# Designing a minibinder against a Bradyrhizobium SgcJ/EcaC family oxidoreductase

The target was an SgcJ/EcaC family oxidoreductase from Bradyrhizobium, possibly a single domain of the full protein.

Target sequence: MSVSIAQAGPKEDAARLVERWSKAFADADLDGIVSLYAPEATMIGTFGKVVMTKPEQIRKYFEATILNSRPNTVALQSAETLLIDERTVVLAGFDTISGVMKDGQPYSSVGRVTFVIAKQGSDWKIVHLHRSPLPKT

The starting design was an 88-residue helical minibinder: MDKEDKRMLKAAIKAIRGEDPIISEQQIYILVLQIERLAEKDPELYEKYKKFIPKIENDEISDEELEEILKDLFKVYGPKKVYEAFVR

The predicted pose of the binder on its target:
């Protein structure tokens, strides 16, 4: 039975982390979102003018997003994964974030997203996230 | 615009131009979405402002341009709705 069951590899583990991130974000689970980030993680938001380098900045970002544009669907539309090594994966693609604005109106936002995901001890964590809007014509 | 509308306009501009870049980023996101929503609500006004979206995203919009946009959003959505989207 030594080869009858394929083991999930780093790419699959990273994809599952992004699914957990997507679900936590769509559920407005602020603690759940933040818990997926490494303590030293960095992030650039969709229209960001700074690189967030502290956990409290990342928490503030998602707290404000949830308050102002409560998401209910966060979906990775397409993505490619790059295995850097057994402990590091880059996942890049396009996501759609949809929900309801504070004024009750629905919204849908497509972005370009890159996750750098690394194994810290036994857990996979986001070490970098960059989201940018699609270019306008 | 009456005095209350002018006060709400000033507060919205201040919130969008705030010094916390993490919060200001969220305000830019809201502003872009409100303009994109005009495509259904007031298509003529959308045609006027859709070209401003790249300027807004790149922080190239002047305070005068921002004021003009917000005044027209006030007319379409109502001053209170626009104000409350930006000011908690």
């Amino acid at each position: 039975m030594s080869v009858s069951i394929a083991q999930a590899g780093p790419k699959e583990d990273a994809a599952r982390l992004v699914e957990r991130w997507s679900k936590a974000f769509a559920d407005a689970d602020l603690d759940g979102i933040v818990s997926l980030y490494a303590p030293e993680a960095t992030m650039i938001g969709t229209f960001g003018k700074v690189v967030m380098t502290k956990p409290e900045q990342i928490r503030k970002y998602f707290e404000a997003t949830i308050l102002n544009s409560r998401p209910n669907t966060v979906a990775l539309q397409s993505a490619e994964t790059l295995l850097i090594d057994e402990r590091t994966v880059v996942l890049a693609g396009f996501d759609t974030i949809s929900g309801v604005m504070k004024d009750g109106q629905p919204y849908s936002s497509v972005g370009r997203v890159t996750f750098v995901i690394a194994k810290q001890g036994s857990d996979w964590k986001i070490v970098h996230l960059h989201r940018s809007p699609l270019p306008k014509t | 615009m009456d005095k209350e509308d002018k006060r709400m306009l000033k507060a919205a501009i201040k919130a969008i131009r705030g010094e916390d870049p993490i919060i200001s980023e969220q305000q830019i996101y809201i502003l872009v979405l409100q303009i994109e929503r005009l495509a259904e609500k007031d298509p003529e006004l959308y045609e006027k402002y859709k070209k401003f979206i790249p300027k807004i995203e790149n922080d190239e919009i002047s305070d005068e341009e921002l004021e003009e946009i917000l005044k027209d959003l006030f007319k379409v959505y109502g001053p209170k709705k626009v104000y409350e989207a930006f000011v908690r």

The target's site combined a loop (G45 to V50), a helical stretch (Q57 to N68), and strands and loops running from M101 to S109 and from R131 to K136. The binder laid its second helix across this surface, with further contacts from its third helix and C-terminal end.

All structures and binding effects here were computed, and none were measured. Each candidate was made by mutating the best binder so far, the incumbent, and was compared with it.

## E36M, E57G and E84F

The verdict on E36M, E57G and E84F was essentially unchanged predicted binding. In the binder's second helix, M36 gave up a salt bridge to target K136, and in the third, G57 only grazed target F47. Binder F84 kept its backbone hydrogen bond to target K102 and added packing there. Either the lost contacts mattered little or gains offset them. The starting design stayed.

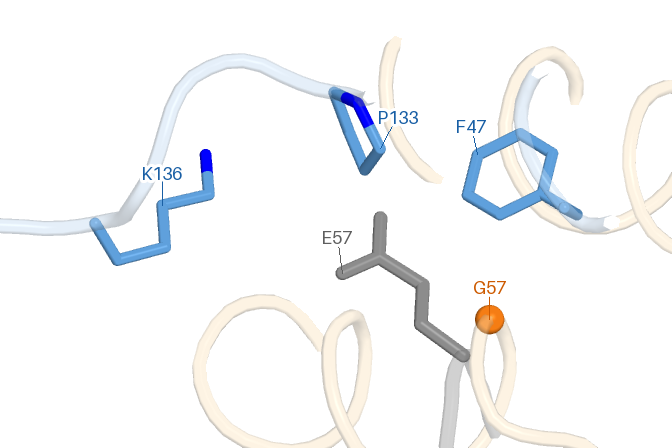
E57G near target F47, P133 and K136, with the old side chain in gray, the new one in orange and target residues in blue. Dashes in these pictures mark polar contacts in a single prediction; the discussion ignores those that don't recur across predictions.

## I28V and I30L

With I28V and I30L, predicted binding was about the same, and neither was kept. Both lay in the second helix. The shorter valine lost steady contact with target F47, while leucine packed against target N68 and M101 as isoleucine had. The original contact at 28 apparently contributed little.

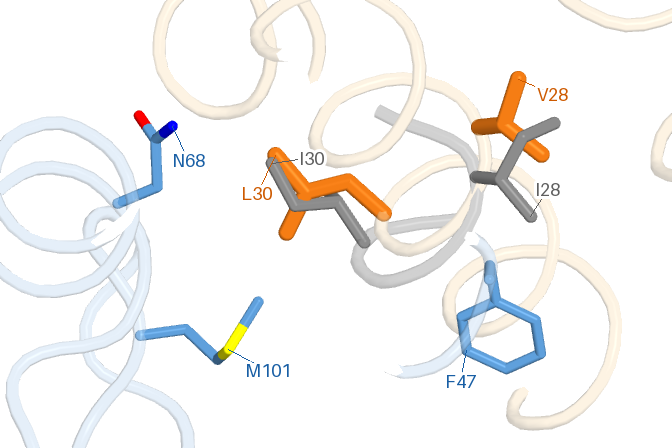
I30L and I28V with target F47, N68 and M101.

## Q26E and R88F

Q26E with R88F was predicted to be unfavorable. Binder Q26 had hydrogen-bonded to target T65 and the backbone of Y61, and packed against A64 and T65. Glutamate, which cannot donate a hydrogen bond when charged, kept only the T65 contacts. At the binder's C-terminus, F88 lost the contact with target L67. Either change could have been responsible.

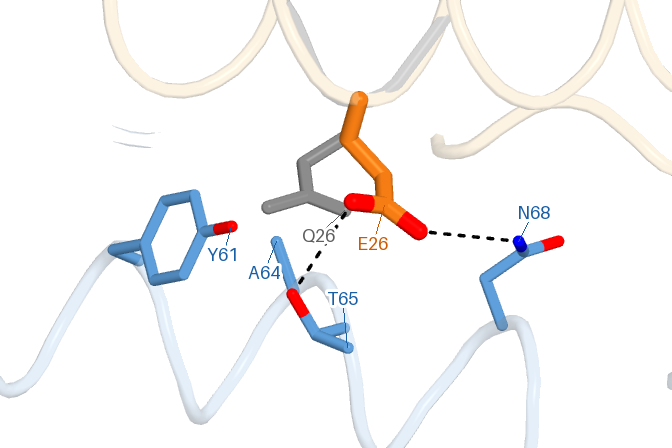
Q26E with target Y61, A64, T65 and N68.

## I22L

Carrying I22L, the binder was predicted to bind less well than the incumbent. Near the start of the second helix, I22 had nestled among target M52, Q57, K60 and Y61, but the leucine version could not be placed reliably. Since the two side chains are isomers, this patch probably selects for shape as well as hydrophobicity.

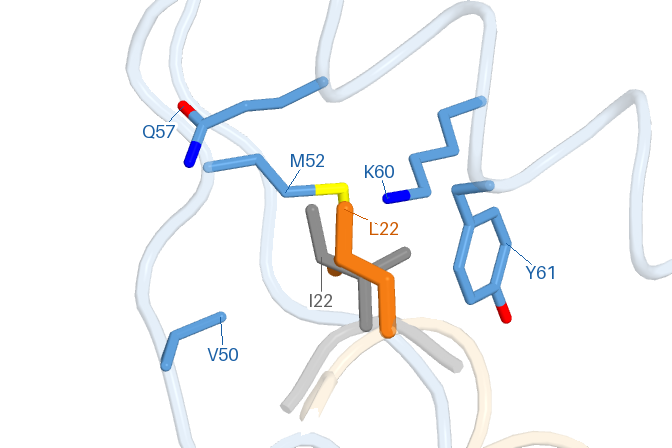
I22L with target V50, M52, Q57, K60 and Y61.

## R88P

Against the incumbent, R88P likely tied on binding in the prediction and was not adopted. Proline lost the terminal contact with target L67 at no evident cost. In hindsight, that made Q26E the likelier cause of the decline seen with R88F.

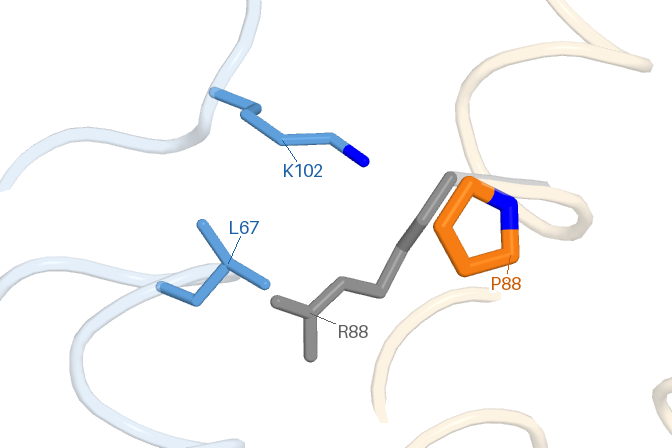
R88P with target L67 and K102.

## Q26V and Y29F

The verdict on Q26V and Y29F was improved predicted binding. Valine traded the glutamine's hydrogen bonds for nonpolar packing against target Y61 and A64. Phenylalanine kept the tyrosine's contacts with target F47 and S109, without the hydroxyl. Shedding polar groups plausibly made this face cheaper to bury, though the two contributions could not be separated. This candidate became the incumbent.

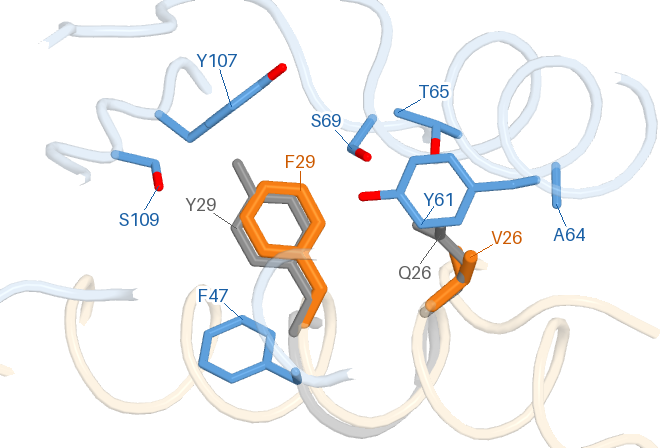
Y29F and Q26V with target F47, Y61, A64, T65, Y107 and S109.

## V26A and F29N

When V26A and F29N were introduced, predicted binding suffered. Alanine still touched target A64 but no longer reached Y61, and asparagine kept target F47 but lost S109. Both side chains had shrunk, and one had turned polar, so poorer filling of the interface was a reasonable explanation.

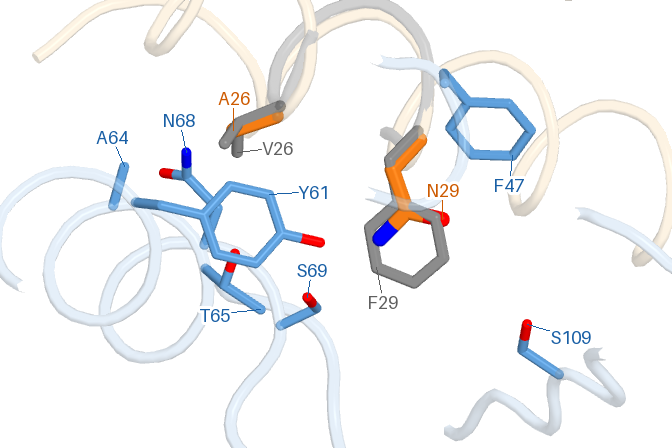
F29N and V26A with target F47, Y61, A64, T65, N68 and S109.

## D20P and V87I

D20P with V87I was predicted to be strongly unfavorable, and no dependable binding arrangement emerged. Binder D20, in the loop before the second helix, had formed a salt bridge with target K60, while V87 had rested on target N68. Proline removed the charge and constrained the loop, but crowding by the larger isoleucine could not be excluded.

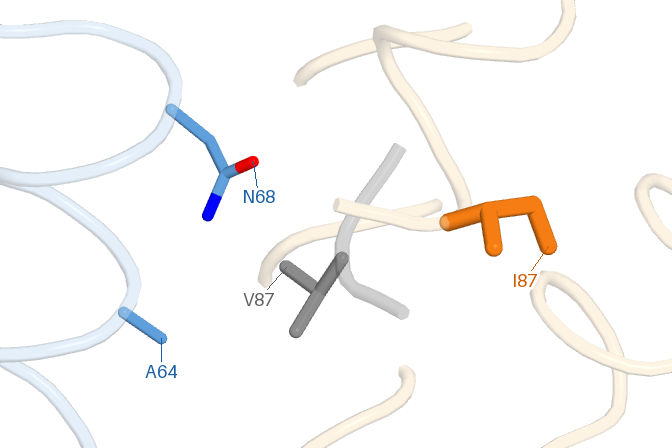
V87I, laid onto the earlier design's pose, with target A64 and N68.

## P21F, E25Q and E84T

Carrying P21F, E25Q and E84T, the binder was impaired in predicted binding. Early in the second helix, E25 had hydrogen-bonded to the backbone of target T46, F47 and G48, a natural role for a carboxylate beside a loop. Glutamine lost those bonds and the packing on G45. Binder F21 added target K49 to its V50 contact, and T84 kept the backbone bond to target K102. The contacts pointed toward E25Q without isolating it.

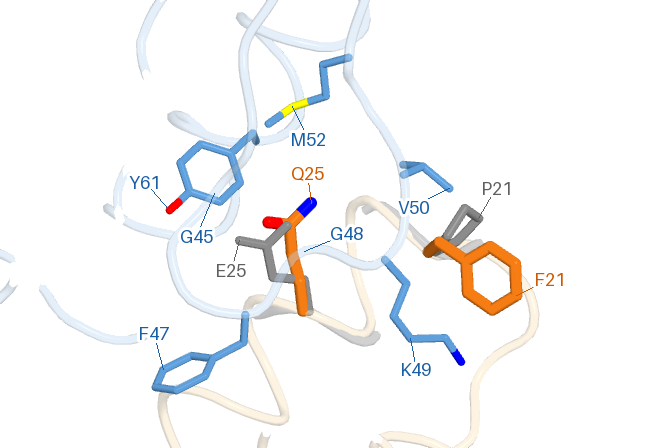
E25Q and P21F with target G45, F47, G48, K49, V50, M52 and Y61.

## V26D and E36A

Against the incumbent, V26D with E36A was predicted to lose heavily, leaving no trustworthy model of the complex. Aspartate put a charge where valine had packed against target Y61 and A64, and alanine removed the salt bridge to target K136. The first candidate had tolerated losing that bridge, so I would suspect the cost of burying the aspartate.

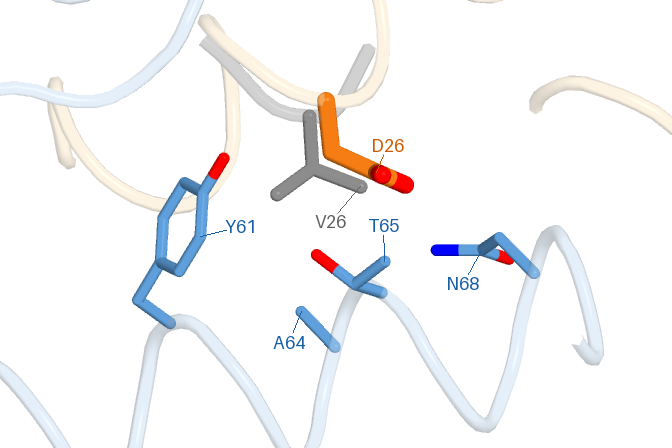
V26D with target Y61, A64, T65 and N68.

## I30E and L33F

The verdict on I30E and L33F was little change in predicted binding, and the incumbent stayed. Glutamate only brushed target N68 and M101. A helical turn further on, phenylalanine kept the leucine's contacts with target M101 and Y107 and added Q105. This stretch seemed accommodating, although opposing effects might have cancelled.

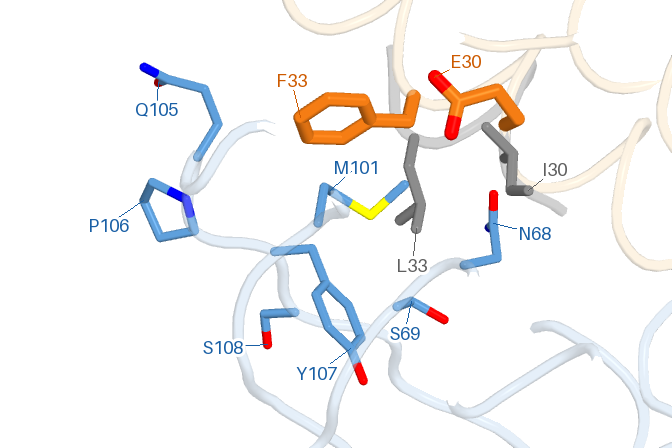
L33F and I30E with target N68, S69, M101, Q105 and Y107.

## D20E, V87F and R88Q

With D20E, V87F and R88Q, predicted binding suffered badly. Glutamate preserved the salt bridge to target K60. Binder F87 exchanged packing on target N68 for a backbone hydrogen bond to K102, and Q88 removed a positive charge near that lysine. These contacts did not explain so large a drop, though positions 20 and 87 had now changed together in two poor candidates.

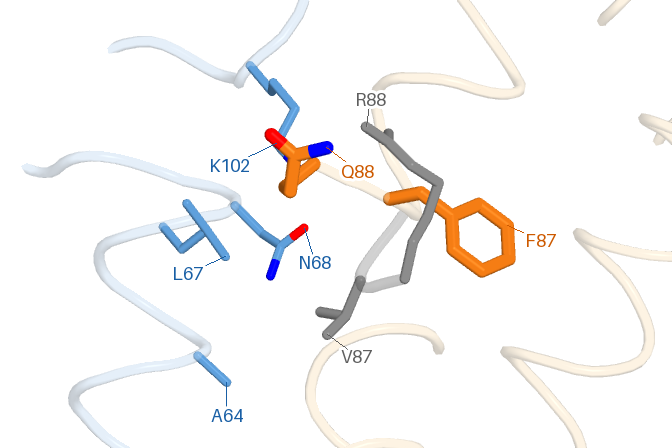
V87F and R88Q with target A64, L67, N68 and K102.

## I28R

I28R was predicted to be strongly favorable and became the incumbent. Isoleucine had simply packed against target F47. Arginine kept that packing and added a hydrogen bond to the F47 backbone, while binder V26 gained contact with target T65. A long side chain with a donor at its tip evidently suited this loop, and this time the credit belonged to a single mutation.

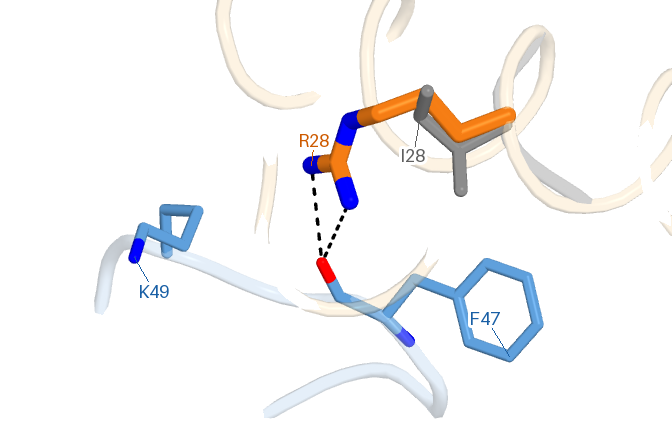
I28R with target F47 and K49.

## N58A and R88N

Carrying N58A and R88N, the binder was about unchanged in predicted binding, so the candidate was set aside. Position 58, in the third helix, bonded to target K49 through backbone, and alanine preserved that link. Binder N88 removed the positive charge near target K102 but made only glancing contact with it.

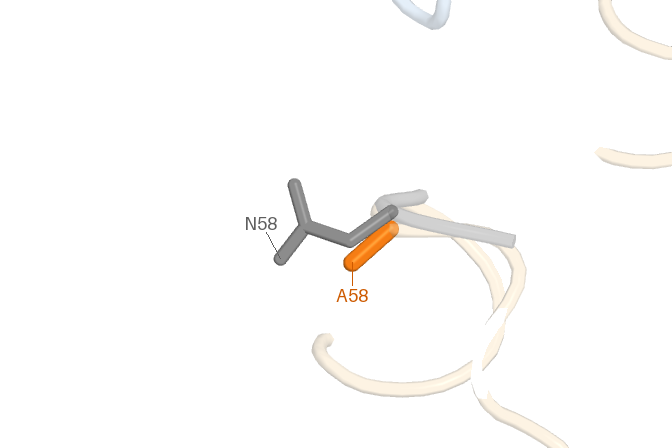
N58A, with no target residue close enough to be drawn.

## I23P

Against the incumbent, I23P was predicted to lose by a wide margin. Proline still packed against target K60, as isoleucine had, but binder V26 lost target T65 and binder I53 lost target K136. Proline lacks an amide hydrogen and restricts the backbone, so it may have distorted the start of the second helix.

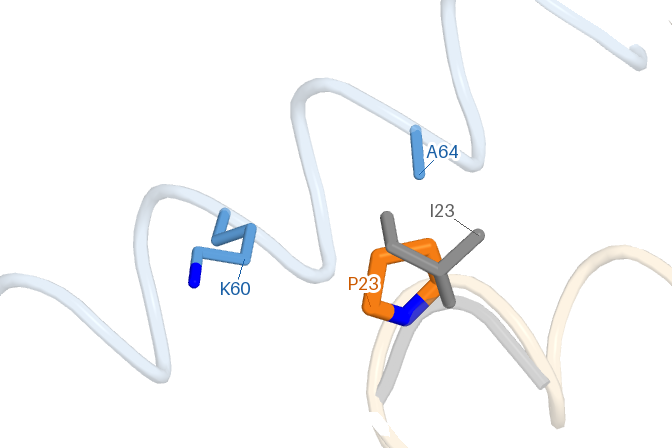
I23P with target K60 and A64.

## I30Q and L33I

The verdict on I30Q and L33I was roughly unchanged predicted binding, and neither was retained. Binder residue 30 shifted its packing from target N68 to M101, while I33 kept the contacts with target M101 and Y107. Once again, these positions tolerated substitution.

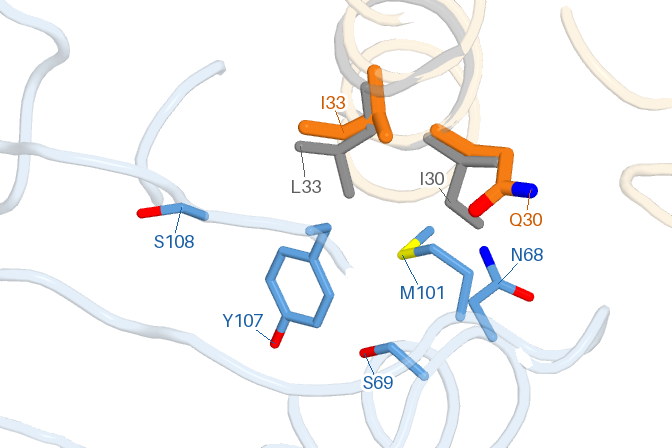
L33I and I30Q with target N68, S69, M101 and Y107.

## I22V and E25Q

With I22V and E25Q, predicted binding declined. Valine touched the same target residues as isoleucine, M52, Q57, K60 and Y61, but with less bulk. Glutamine kept the hydrogen bond to the target's G48 backbone and again lost packing on G45. Both positions had figured in earlier declines, and either could have contributed here.

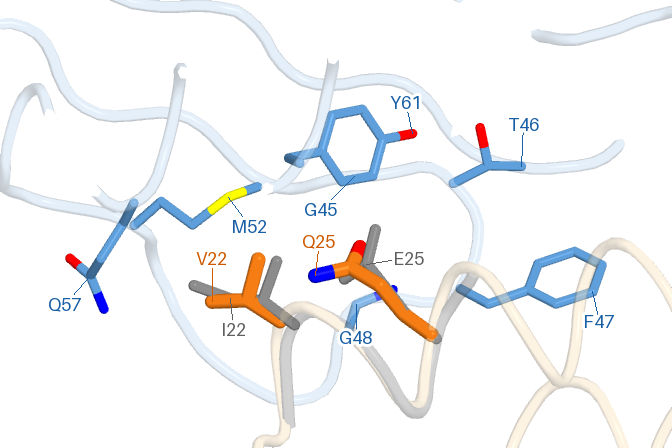
E25Q and I22V with target G45, T46, F47, G48, M52, Q57 and Y61.

## I30M, A85Q and R88N

I30M, A85Q and R88N together were predicted to be favorable, giving a new incumbent. Methionine extended the packing from target N68 to S69. In the binder's fifth helix, A85 had scarcely reached the target, whereas glutamine hydrogen-bonded to the backbone of target N68 and K102. Binder N88 also bonded to K102. R88N had earlier been part of a tie, so the gain more plausibly involved Q85 or M30.

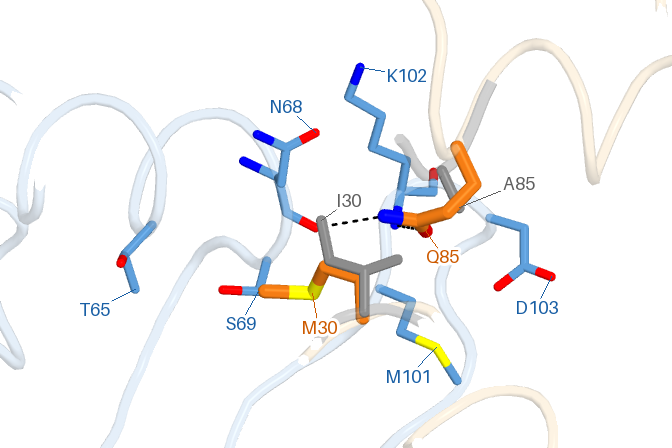
A85Q and I30M with target T65, N68, S69, M101, K102 and D103.

## L33G and R37N

Carrying L33G and R37N, the binder improved in predicted binding and replaced the incumbent. Glycine gave up most of the packing on target M101 and Y107. Asparagine lost the salt bridge to target D103 but hydrogen-bonded to Q105 and the backbone of P106. Binder Q34 and Y77 gained hydrogen bonds to target D103 and Q105, respectively. Smaller side chains may have let this end of the helix settle against the target, though neither mutation was tested alone.

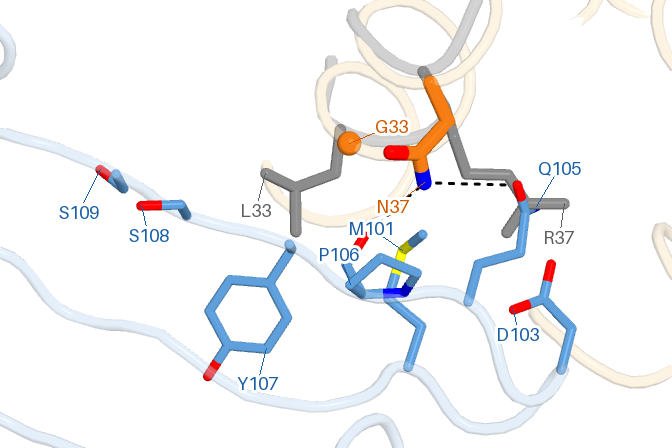
R37N and L33G with target M101, D103, Q105, P106 and Y107.

## What this target wants from a binder

That last candidate was the best overall, with a confidently modelled interface and far better predicted binding than the start. It carried Q26V, I28R, Y29F, I30M, L33G, R37N, A85Q and R88N.

Final sequence: MDKEDKRMLKAAIKAIRGEDPIISEVQRFMLVGQIENLAEKDPELYEKYKKFIPKIENDEISDEELEEILKDLFKVYGPKKVYEQFVN

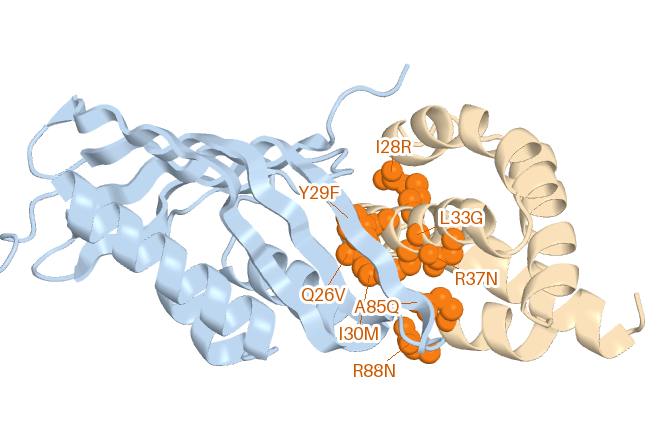
The final complex, with the target in pale blue, the binder in pale orange and side chains that differ from the start as orange spheres.

The predictions favored an interface built around the binder's second helix. They preferred isoleucine at 22 against target M52 and Y61, a compact hydrophobic valine at 26 against Y61 and A64, and phenylalanine at 29 against F47. The target's F47 loop suited side chains that both pack and bond to its backbone: glutamate at 25 and, with the clearest evidence, arginine at 28.

Toward target N68 and the stretch from M101 to P106, the predictions favored methionine at binder position 30, room at 33, and neutral hydrogen-bonding side chains at 37, 85 and 88. These gains came in combinations, and positions 30, 33 and 88 tolerated several alternatives.

The predictions argued against leucine at binder position 22 and proline at 23. Less directly, they disfavored an acid at 26, glutamine at 25, shrinking 26 and 29 together, and changing D20 while enlarging V87.